# A nanobody against an electron transfer flavoprotein domain

The surface in question was formed by two helical stretches and neighbouring loops, including the start of the chain, and mixed aliphatic side chains with charged ones. It belonged to an Actinomycetota protein containing an electron transfer flavoprotein alpha/beta-subunit N-terminal domain.

Target: MKTCYVLAITSSSAFLEIETVSNVARTLKILHDIAGGQEFIVAVAPANEPQLRQTLASSTAQITIIGVDPTNASALHLALKSHFNGADAVLIVDASYGLVSKEQILRTLDSLSANIDAVRPVLPFTETLKIIEKDSVVKATLDRTTVKRVSTPELIRVSAIADSKSDQGWFLPLKSAARTLQIESDSKITRINSDRDIALSALLLQ

Starting nanobody: QVQLVESGGGLVQPGRSLRLSCAASGYTGSFYYMAWYRQAPGKQRELVASIFRNGNTNYADSVKGRFTISRDNGKNTVYLQMNSLKPEDTAVYYCNVDADDYWGQGTQVTVSS

A model of the two together, with the target as the first chain:
Amino acid sequence: MKTCYVLAITSSSAFLEIETVSNVARTLKILHDIAGGQEFIVAVAPANEPQLRQTLASSTAQITIIGVDPTNASALHLALKSHFNGADAVLIVDASYGLVSKEQILRTLDSLSANIDAVRPVLPFTETLKIIEKDSVVKATLDRTTVKRVSTPELIRVSAIADSKSDQGWFLPLKSAARTLQIESDSKITRINSDRDIALSALLLQ
Amino acid sequence: QVQLVESGGGLVQPGRSLRLSCAASGYTGSFYYMAWYRQAPGKQRELVASIFRNGNTNYADSVKGRFTISRDNGKNTVYLQMNSLKPEDTAVYYCNVDADDYWGQGTQVTVSS
Repeated sequence: MKTCYVLAITSSSAFLEIETVSNVARTLKILHDIAGGQEFIVAVAPANEPQLRQTLASSTAQITIIGVDPTNASALHLALKSHFNGADAVLIVDASYGLVSKEQILRTLDSLSANIDAVRPVLPFTETLKIIEKDSVVKATLDRTTVKRVSTPELIRVSAIADSKSDQGWFLPLKSAARTLQIESDSKITRINSDRDIALSALLLQ
Repeated sequence: QVQLVESGGGLVQPGRSLRLSCAASGYTGSFYYMAWYRQAPGKQRELVASIFRNGNTNYADSVKGRFTISRDNGKNTVYLQMNSLKPEDTAVYYCNVDADDYWGQGTQVTVSS
């Protein structure tokens, strides 16, 4: 199975550092190891492209940078189409998940089977969740068994990518008939959004 | 603790074949991922081929069509059948499992006339 590997720079938090190593550098090294010297794609909004190029100046990875906001699924799909190069699947890592592991990416790749079109690592919510209406009024307790924390990566068959907008996509538009599999994410693999998250992440590395 | 032992390397003439094997011990389950890497003098270690527990394979472009990776999950062993060997395939070959930092000592493959 030929896989197109994509690193998505979804926010500037990808450039924050855990113990002197940026999240983008951590995730890029993992993808480089798995891709085995193959060229892979880095998707970055134009505003963040200069910082990305500075971070990659010391990398030996063979990469192609595409200037697209990877949080816009339709735009990302349009930009990636010409880069699939006959790939059967696309694997997309969010670089803001600085603690993503090679094990989780490999387990995601291993979980794609003949009857599955997309594989998505998730975590349960363990907190009580309240639905809040205008004026801060509590409407209800959300049934946390119906919601999941998004993790990384996402693996999608190229044949399952929709040509139009889709509510079912994470990074890419997904056909309504596509069969999805959720797998359990490592609990330490959470999105880093702030300097506070960096301090916690450093403790989890210990 | 996982221990990896590579074997089957040697000196061969161009166009000949070798079969590498790597036995993993110290683990009772089945690895998600088994792979062969190689490192030539003065070069970075590169992926040659990989195989997942579900049977999916991946190959470096330079070896596609010449090399075949396979695995025996019951023995936790991965194999690399290397056909039509070229001088450019000269390297130390290492196996790796499940993204661990465990590497064996490697096995030397030398292709020269």

Every structure and outcome here reflects a prediction model's view of the interface, with nothing measured in a laboratory. Numbering runs sequentially along each chain, without an antibody scheme. Swaps were always in the nanobody, and each design was made from and compared with the best so far, called the reference.

## 1. Asn54 to Ser, Ala99 to Gly

These swaps trimmed CDR2 and CDR3 side chains. The starting nanobody had no reliable placement on the target, so neither had known partners. Predicted affinity fell. The variant was also unplaced, leaving no contacts to explain why.

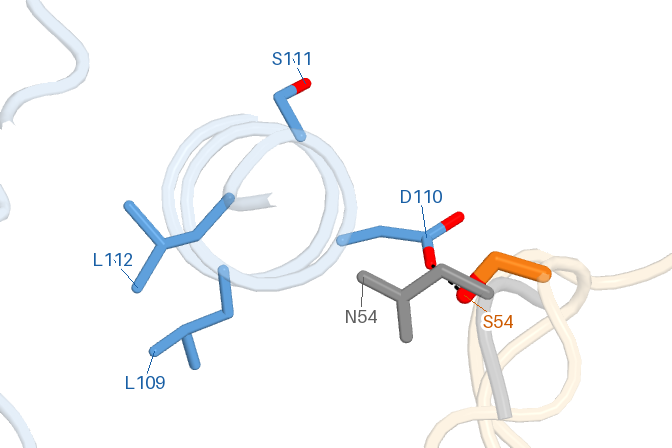
Asn54 to Ser near target Leu109 to Leu112, with old side chains gray, new ones orange and target residues blue. The close-ups each come from a single predicted structure, whose polar contacts are dashed; only those that persist from model to model count as bonds in the text.

## 2. Asn56 to Lys

This put a positive charge in CDR2, at another position without defined contacts. The design was predicted to bind worse, and again no dependable pose emerged.

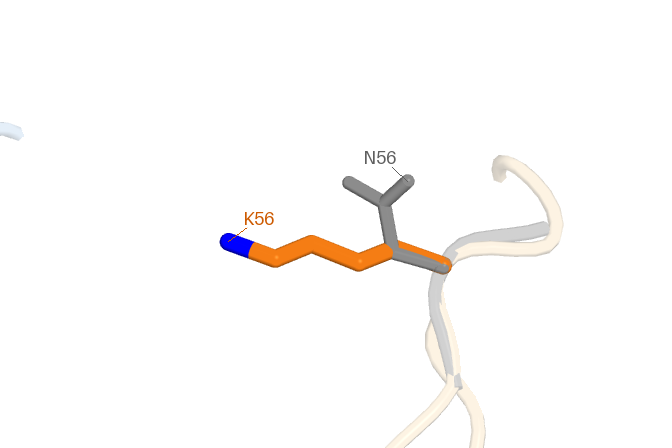
Asn56 to Lys, with the old binder laid onto the new pose and no target residue close enough to draw.

## 3. Asn54 to Phe

Asn54, still without known partners, became aromatic. The modelled interaction got weaker and the docking stayed uncertain, so the starting sequence remained the reference.

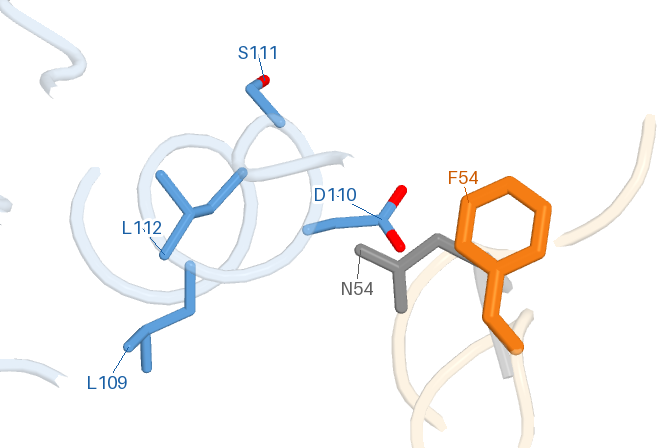
Asn54 to Phe near target Leu109, Asp110, Ser111 and Leu112.

## 4. Tyr32 to Ile

In CDR1, a ring with no assignable contacts gave way to a branched aliphatic group. Predicted affinity rose sharply, and this became the reference. The nanobody now docked convincingly, with Ile32 against target Leu106, Arg107 and Asp110. A compact hydrophobic side chain probably fitted this helical face better than the longer, flat tyrosine.

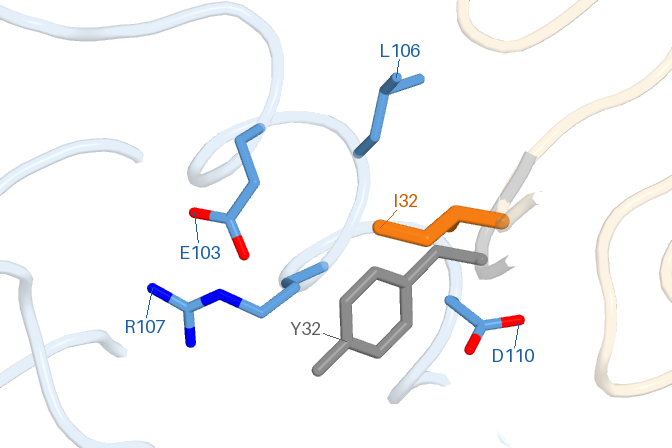
Tyr32 to Ile beside target Glu103, Leu106, Arg107 and Asp110.

## 5. Phe52 to Gln, Asp100 to Glu

Phe52 in CDR2 had lain against target Leu106, Leu109 and Asp110, while Asp100 in CDR3 grazed target Lys102. The pair of swaps was predicted to bind far worse, and the defined pose was lost. Putting a polar amide against the leucines was the likelier cause, though neither swap was tested alone.

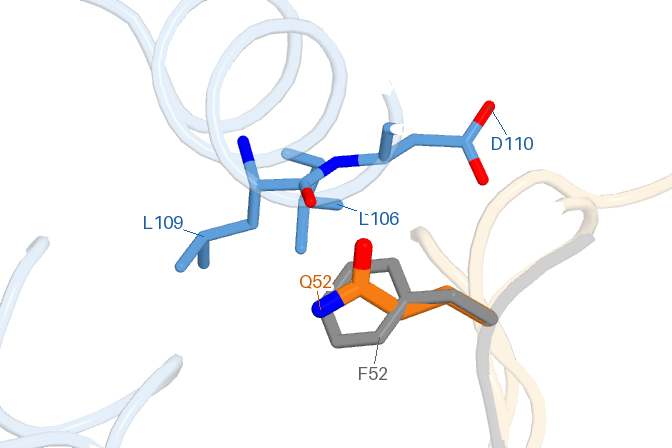
Phe52 to Gln, laid onto the earlier pose, with target Leu106, Leu109 and Asp110.

## 6. Asn58 to His, Asp101 to Glu

Asn58 in CDR2 had brushed target Met1, Lys2 and Gln38. Asp101 in CDR3 had formed salt bridges with target Lys29 and Lys102, close to the like-charged target Asp33. Predicted affinity was much lower.

His58 packed and hydrogen-bonded with Gln38, but Glu101 held no steady contact. The binder's Asp100 took up Lys102 while nearing Asp33, and its Ala99 left target Ile34. This rearrangement of CDR3 may have outweighed anything histidine added.

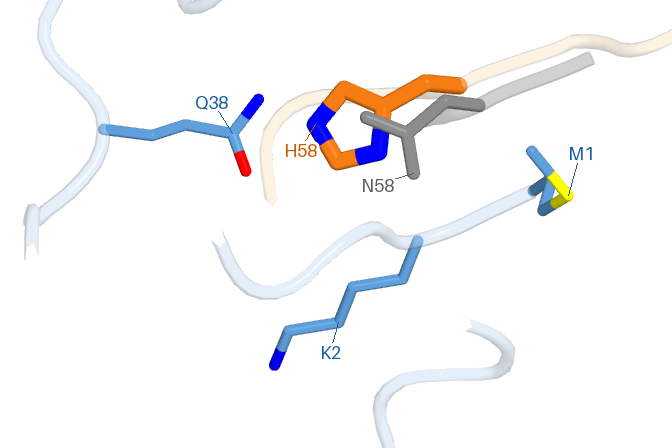
Asn58 to His beside target Met1, Lys2 and Gln38.

## 7. Ile32 to Leu, Tyr33 to Arg

Both CDR1 residues had rested on target Leu106, with Ile32 also meeting Arg107 and Asp110. The modelled interaction got stronger, and both swaps were carried forward. Leu32 kept the same partners, while Arg33 stayed on Leu106 and hydrogen-bonded to the backbone of target Ile34. Arginine can pack with its stem and donate hydrogen bonds with its tip, a plausible benefit that could not be separated from that of leucine.

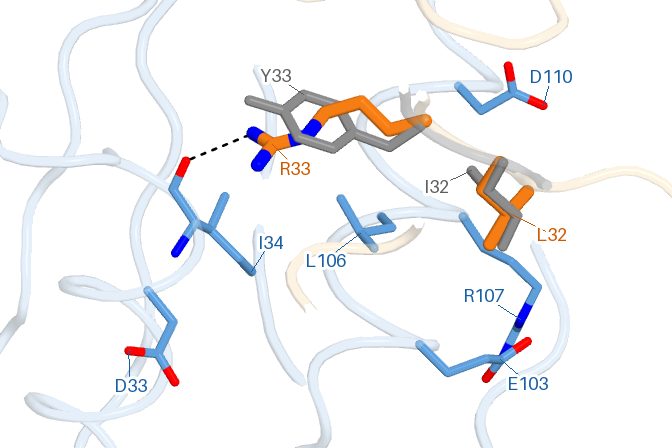
Ile32 to Leu and Tyr33 to Arg among target Asp33, Ile34, Glu103, Leu106, Arg107 and Asp110.

## 8. Leu32 to Tyr, Asp101 to Tyr

Leu32 had covered target Leu106, Arg107 and Asp110, and Asp101 had paired with target Lys29 and Lys102. Predicted affinity fell steeply, and no reliable pose survived. Tyr32 had also accompanied uncertain docking at the start, although losing the salt bridges may have contributed.

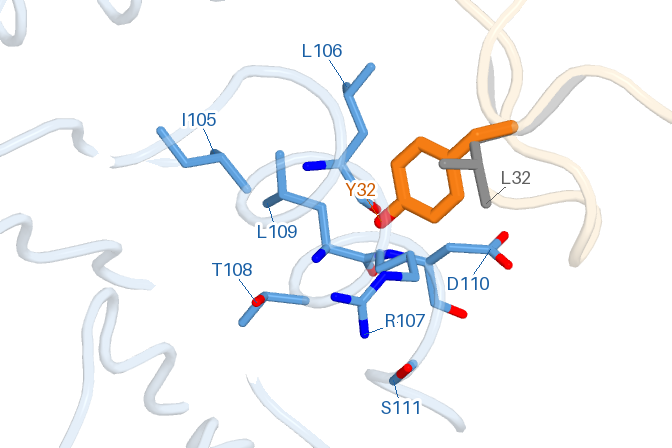
Leu32 to Tyr, laid onto the earlier pose, against target Ile105 to Ser111.

## 9. Phe52 to Leu, Asp100 to Asn

Phe52 had spanned target Leu106, Leu109 and Asp110, with Asp100 just reaching target Lys102. This design was predicted to bind much worse. Leu52 retained Leu109 and Asp110 but missed Leu106, Asn100 had no stable partner, and the binder's Asp101 lost its salt bridges. Position 52 may need the reach of a ring, but the CDR3 swap could also have been responsible.

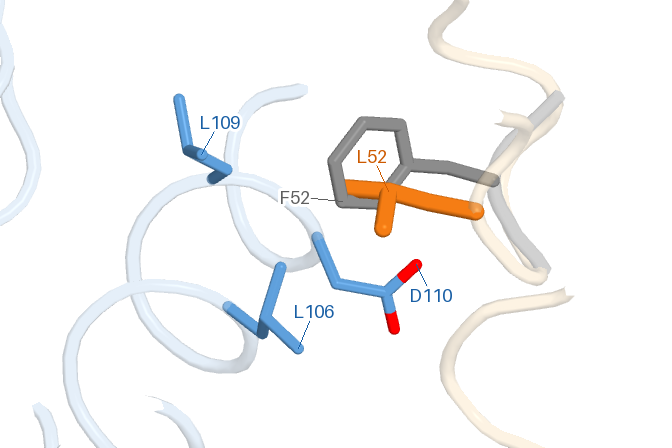
Phe52 to Leu beside target Leu106, Leu109 and Asp110.

## 10. Leu32 to Tyr, Asn58 to Val

Leu32 had sat on target Leu106, Arg107 and Asp110, while Asn58 skimmed target Met1 and Lys2. The modelled interaction got far weaker, with no trustworthy placement. Since Asp101 was kept this time, suspicion of Tyr32 grew, though valine was not cleared.

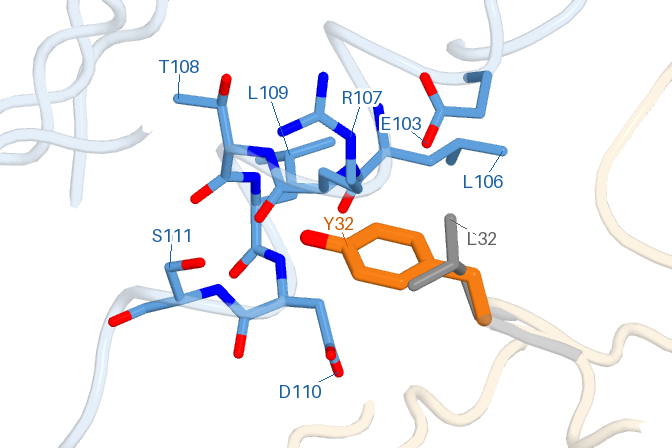
Leu32 to Tyr, laid onto the earlier pose, with target Glu103 and Leu106 to Ser111.

## 11. Ala99 to Asp

Ala99 had nestled against target Ile34, its backbone hydrogen-bonded to target Lys102. With this one swap, predicted affinity fell a long way. Asp99 made only glancing contact with Lys102. The binder's framework Tyr37 also left target Gly36, and its Asp101 lost target Lys29. A carboxylate probably suited the nonpolar spot poorly, despite the nearby lysine.

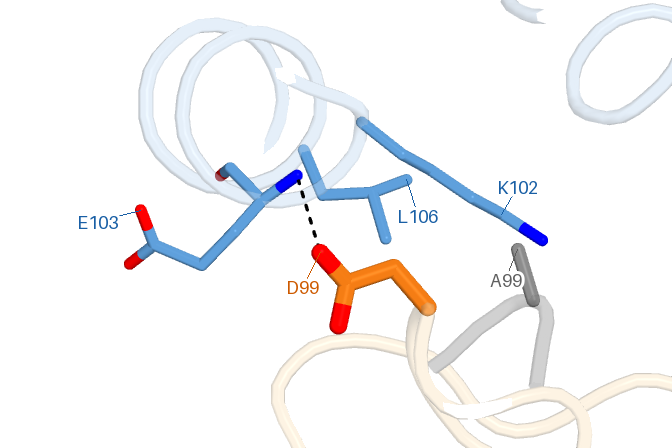
Ala99 to Asp, with the old binder laid onto the new pose, near target Lys102, Glu103 and Leu106.

## 12. Asp98 to Gly, Asp101 to Ile

In CDR3, Asp98 had leaned on target Leu106, and Asp101 had bridged to target Lys29 and Lys102. Predicted affinity was far lower, and the docking became uncertain. Lost packing, a floppier loop or lost charge pairing could each have contributed.

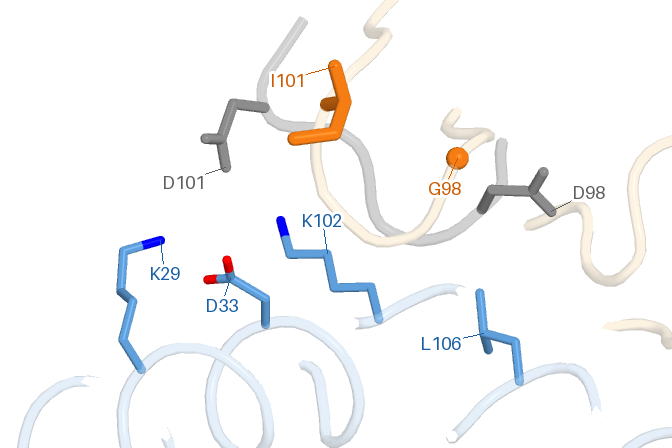
Asp98 to Gly and Asp101 to Ile, laid onto the earlier pose, with target Lys29, Asp33, Lys102 and Leu106.

## 13. Asp100 to His

Asp100 had made only slight contact with target Lys102. The variant was predicted to bind far worse. It adopted a different pose, with His100 grazing target Asp33. So light an original contact hardly explained the loss; perhaps the loop could not accommodate a ring there.

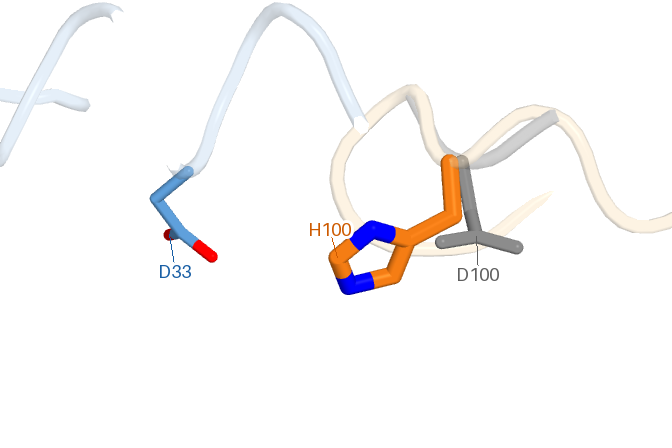
Asp100 to His, with the old binder laid onto the new pose, near target Asp33.

## 14. Asn58 to Tyr, Asp98 to Asn

Asn58 had lightly touched target Met1 and Lys2, and Asp98 had rested on target Leu106. Predicted affinity rose, making this the reference.

Tyr58 packed against target Lys2 and Gln38, Asn98 stayed on Leu106, and the binder's Asp100 gained a salt bridge with target Lys102. Meanwhile, framework Tyr37 lost its packing on target Gly36, framework Leu47 its backbone hydrogen bond to that glycine, and Asp101 its bridge to target Lys29. Broader packing at 58 or removal of a charge beside leucine may have repaid those losses.

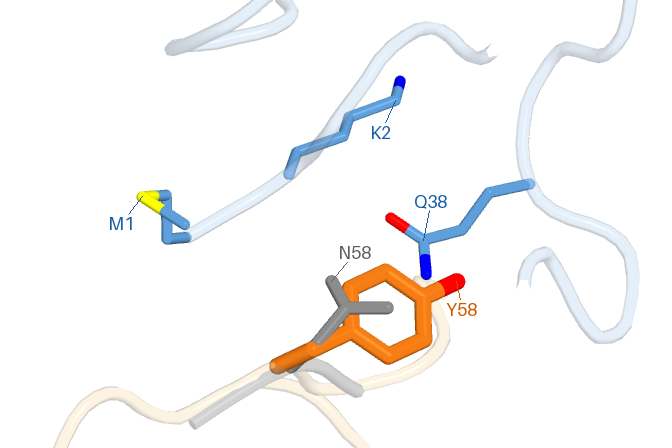
Asn58 to Tyr beside target Met1, Lys2 and Gln38.

## 15. Asn56 to Val, Thr57 to Tyr

In CDR2, Asn56 had hydrogen-bonded to the backbone of target Leu112, and Thr57 had paired backbone to backbone with target Met1. The modelled interaction got much weaker. The pose shifted, Val56 settling on target Pro50 with Tyr57 just reaching it, and the binder's Asp100 lost its salt bridge. Valine has no side-chain hydrogen bond to offer, which may have helped unseat the loop.

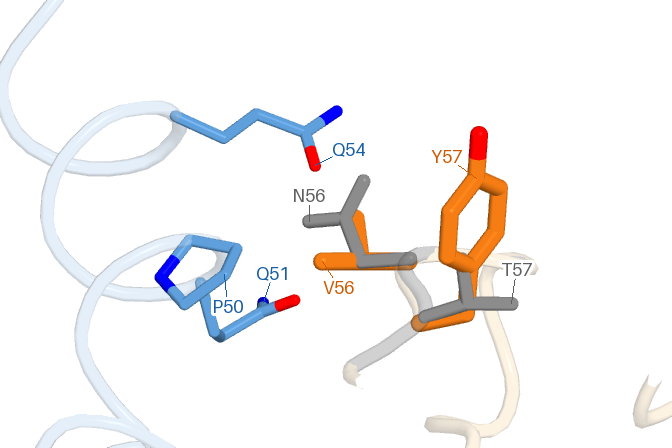
Asn56 to Val and Thr57 to Tyr, with the old binder laid onto the new pose, near target Pro50, Gln51 and Gln54.

## 16. Asp100 to Thr

Asp100 had been salt-bridged to target Lys102. Predicted affinity was essentially unchanged, and the reference stood. Thr100 only brushed the lysine, while the binder's Asp101 came close to target Asp33. The bridge was apparently dispensable here, so the earlier trouble with histidine may have reflected shape more than lost charge.

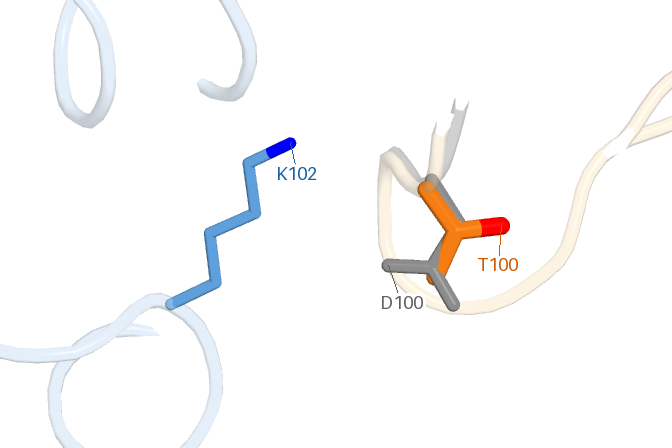
Asp100 to Thr beside target Lys102.

## What this target wants from a binder

Design 14 was the best overall, carrying Leu32, Arg33, Tyr58 and Asn98. It had a confidently modelled interface and was predicted to bind far better than the start.

Final nanobody: QVQLVESGGGLVQPGRSLRLSCAASGYTGSFLRMAWYRQAPGKQRELVASIFRNGNTYYADSVKGRFTISRDNGKNTVYLQMNSLKPEDTAVYYCNVNADDYWGQGTQVTVSS

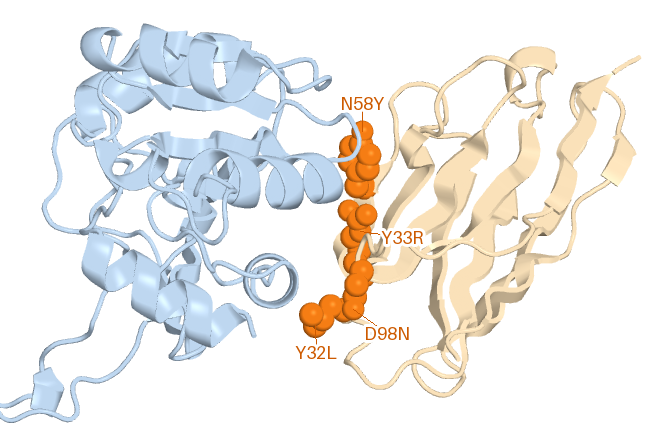
The final complex, with the target pale blue, the binder pale orange and side chains changed from the start as orange spheres.

The predictions favoured covering target Leu106, where binder residues 32, 33, 52 and 98 converged. The clearest preference was for a branched aliphatic side chain at 32. Phenylalanine at 52 belonged to every reference, while Arg33, Tyr58 and Asn98 were supported only as members of paired swaps.

Around that core, CDR2 supplied polar anchors. Arg53 formed a salt bridge with target Asp110, Asn54 hydrogen-bonded to the backbone of Asp110 and Leu112, and Asn56 and Thr57 held the backbone of target Leu112 and Met1 respectively. In CDR3, the models favoured small, nonpolar alanine at 99 against target Ile34, and accepted either aspartate or threonine at 100.

The predictions argued most directly against Tyr32, Asp99 and His100. Replacing Phe52, Asp101 or the Asn56 and Thr57 pair also went with much lower predicted affinity, though no single swap there could be blamed.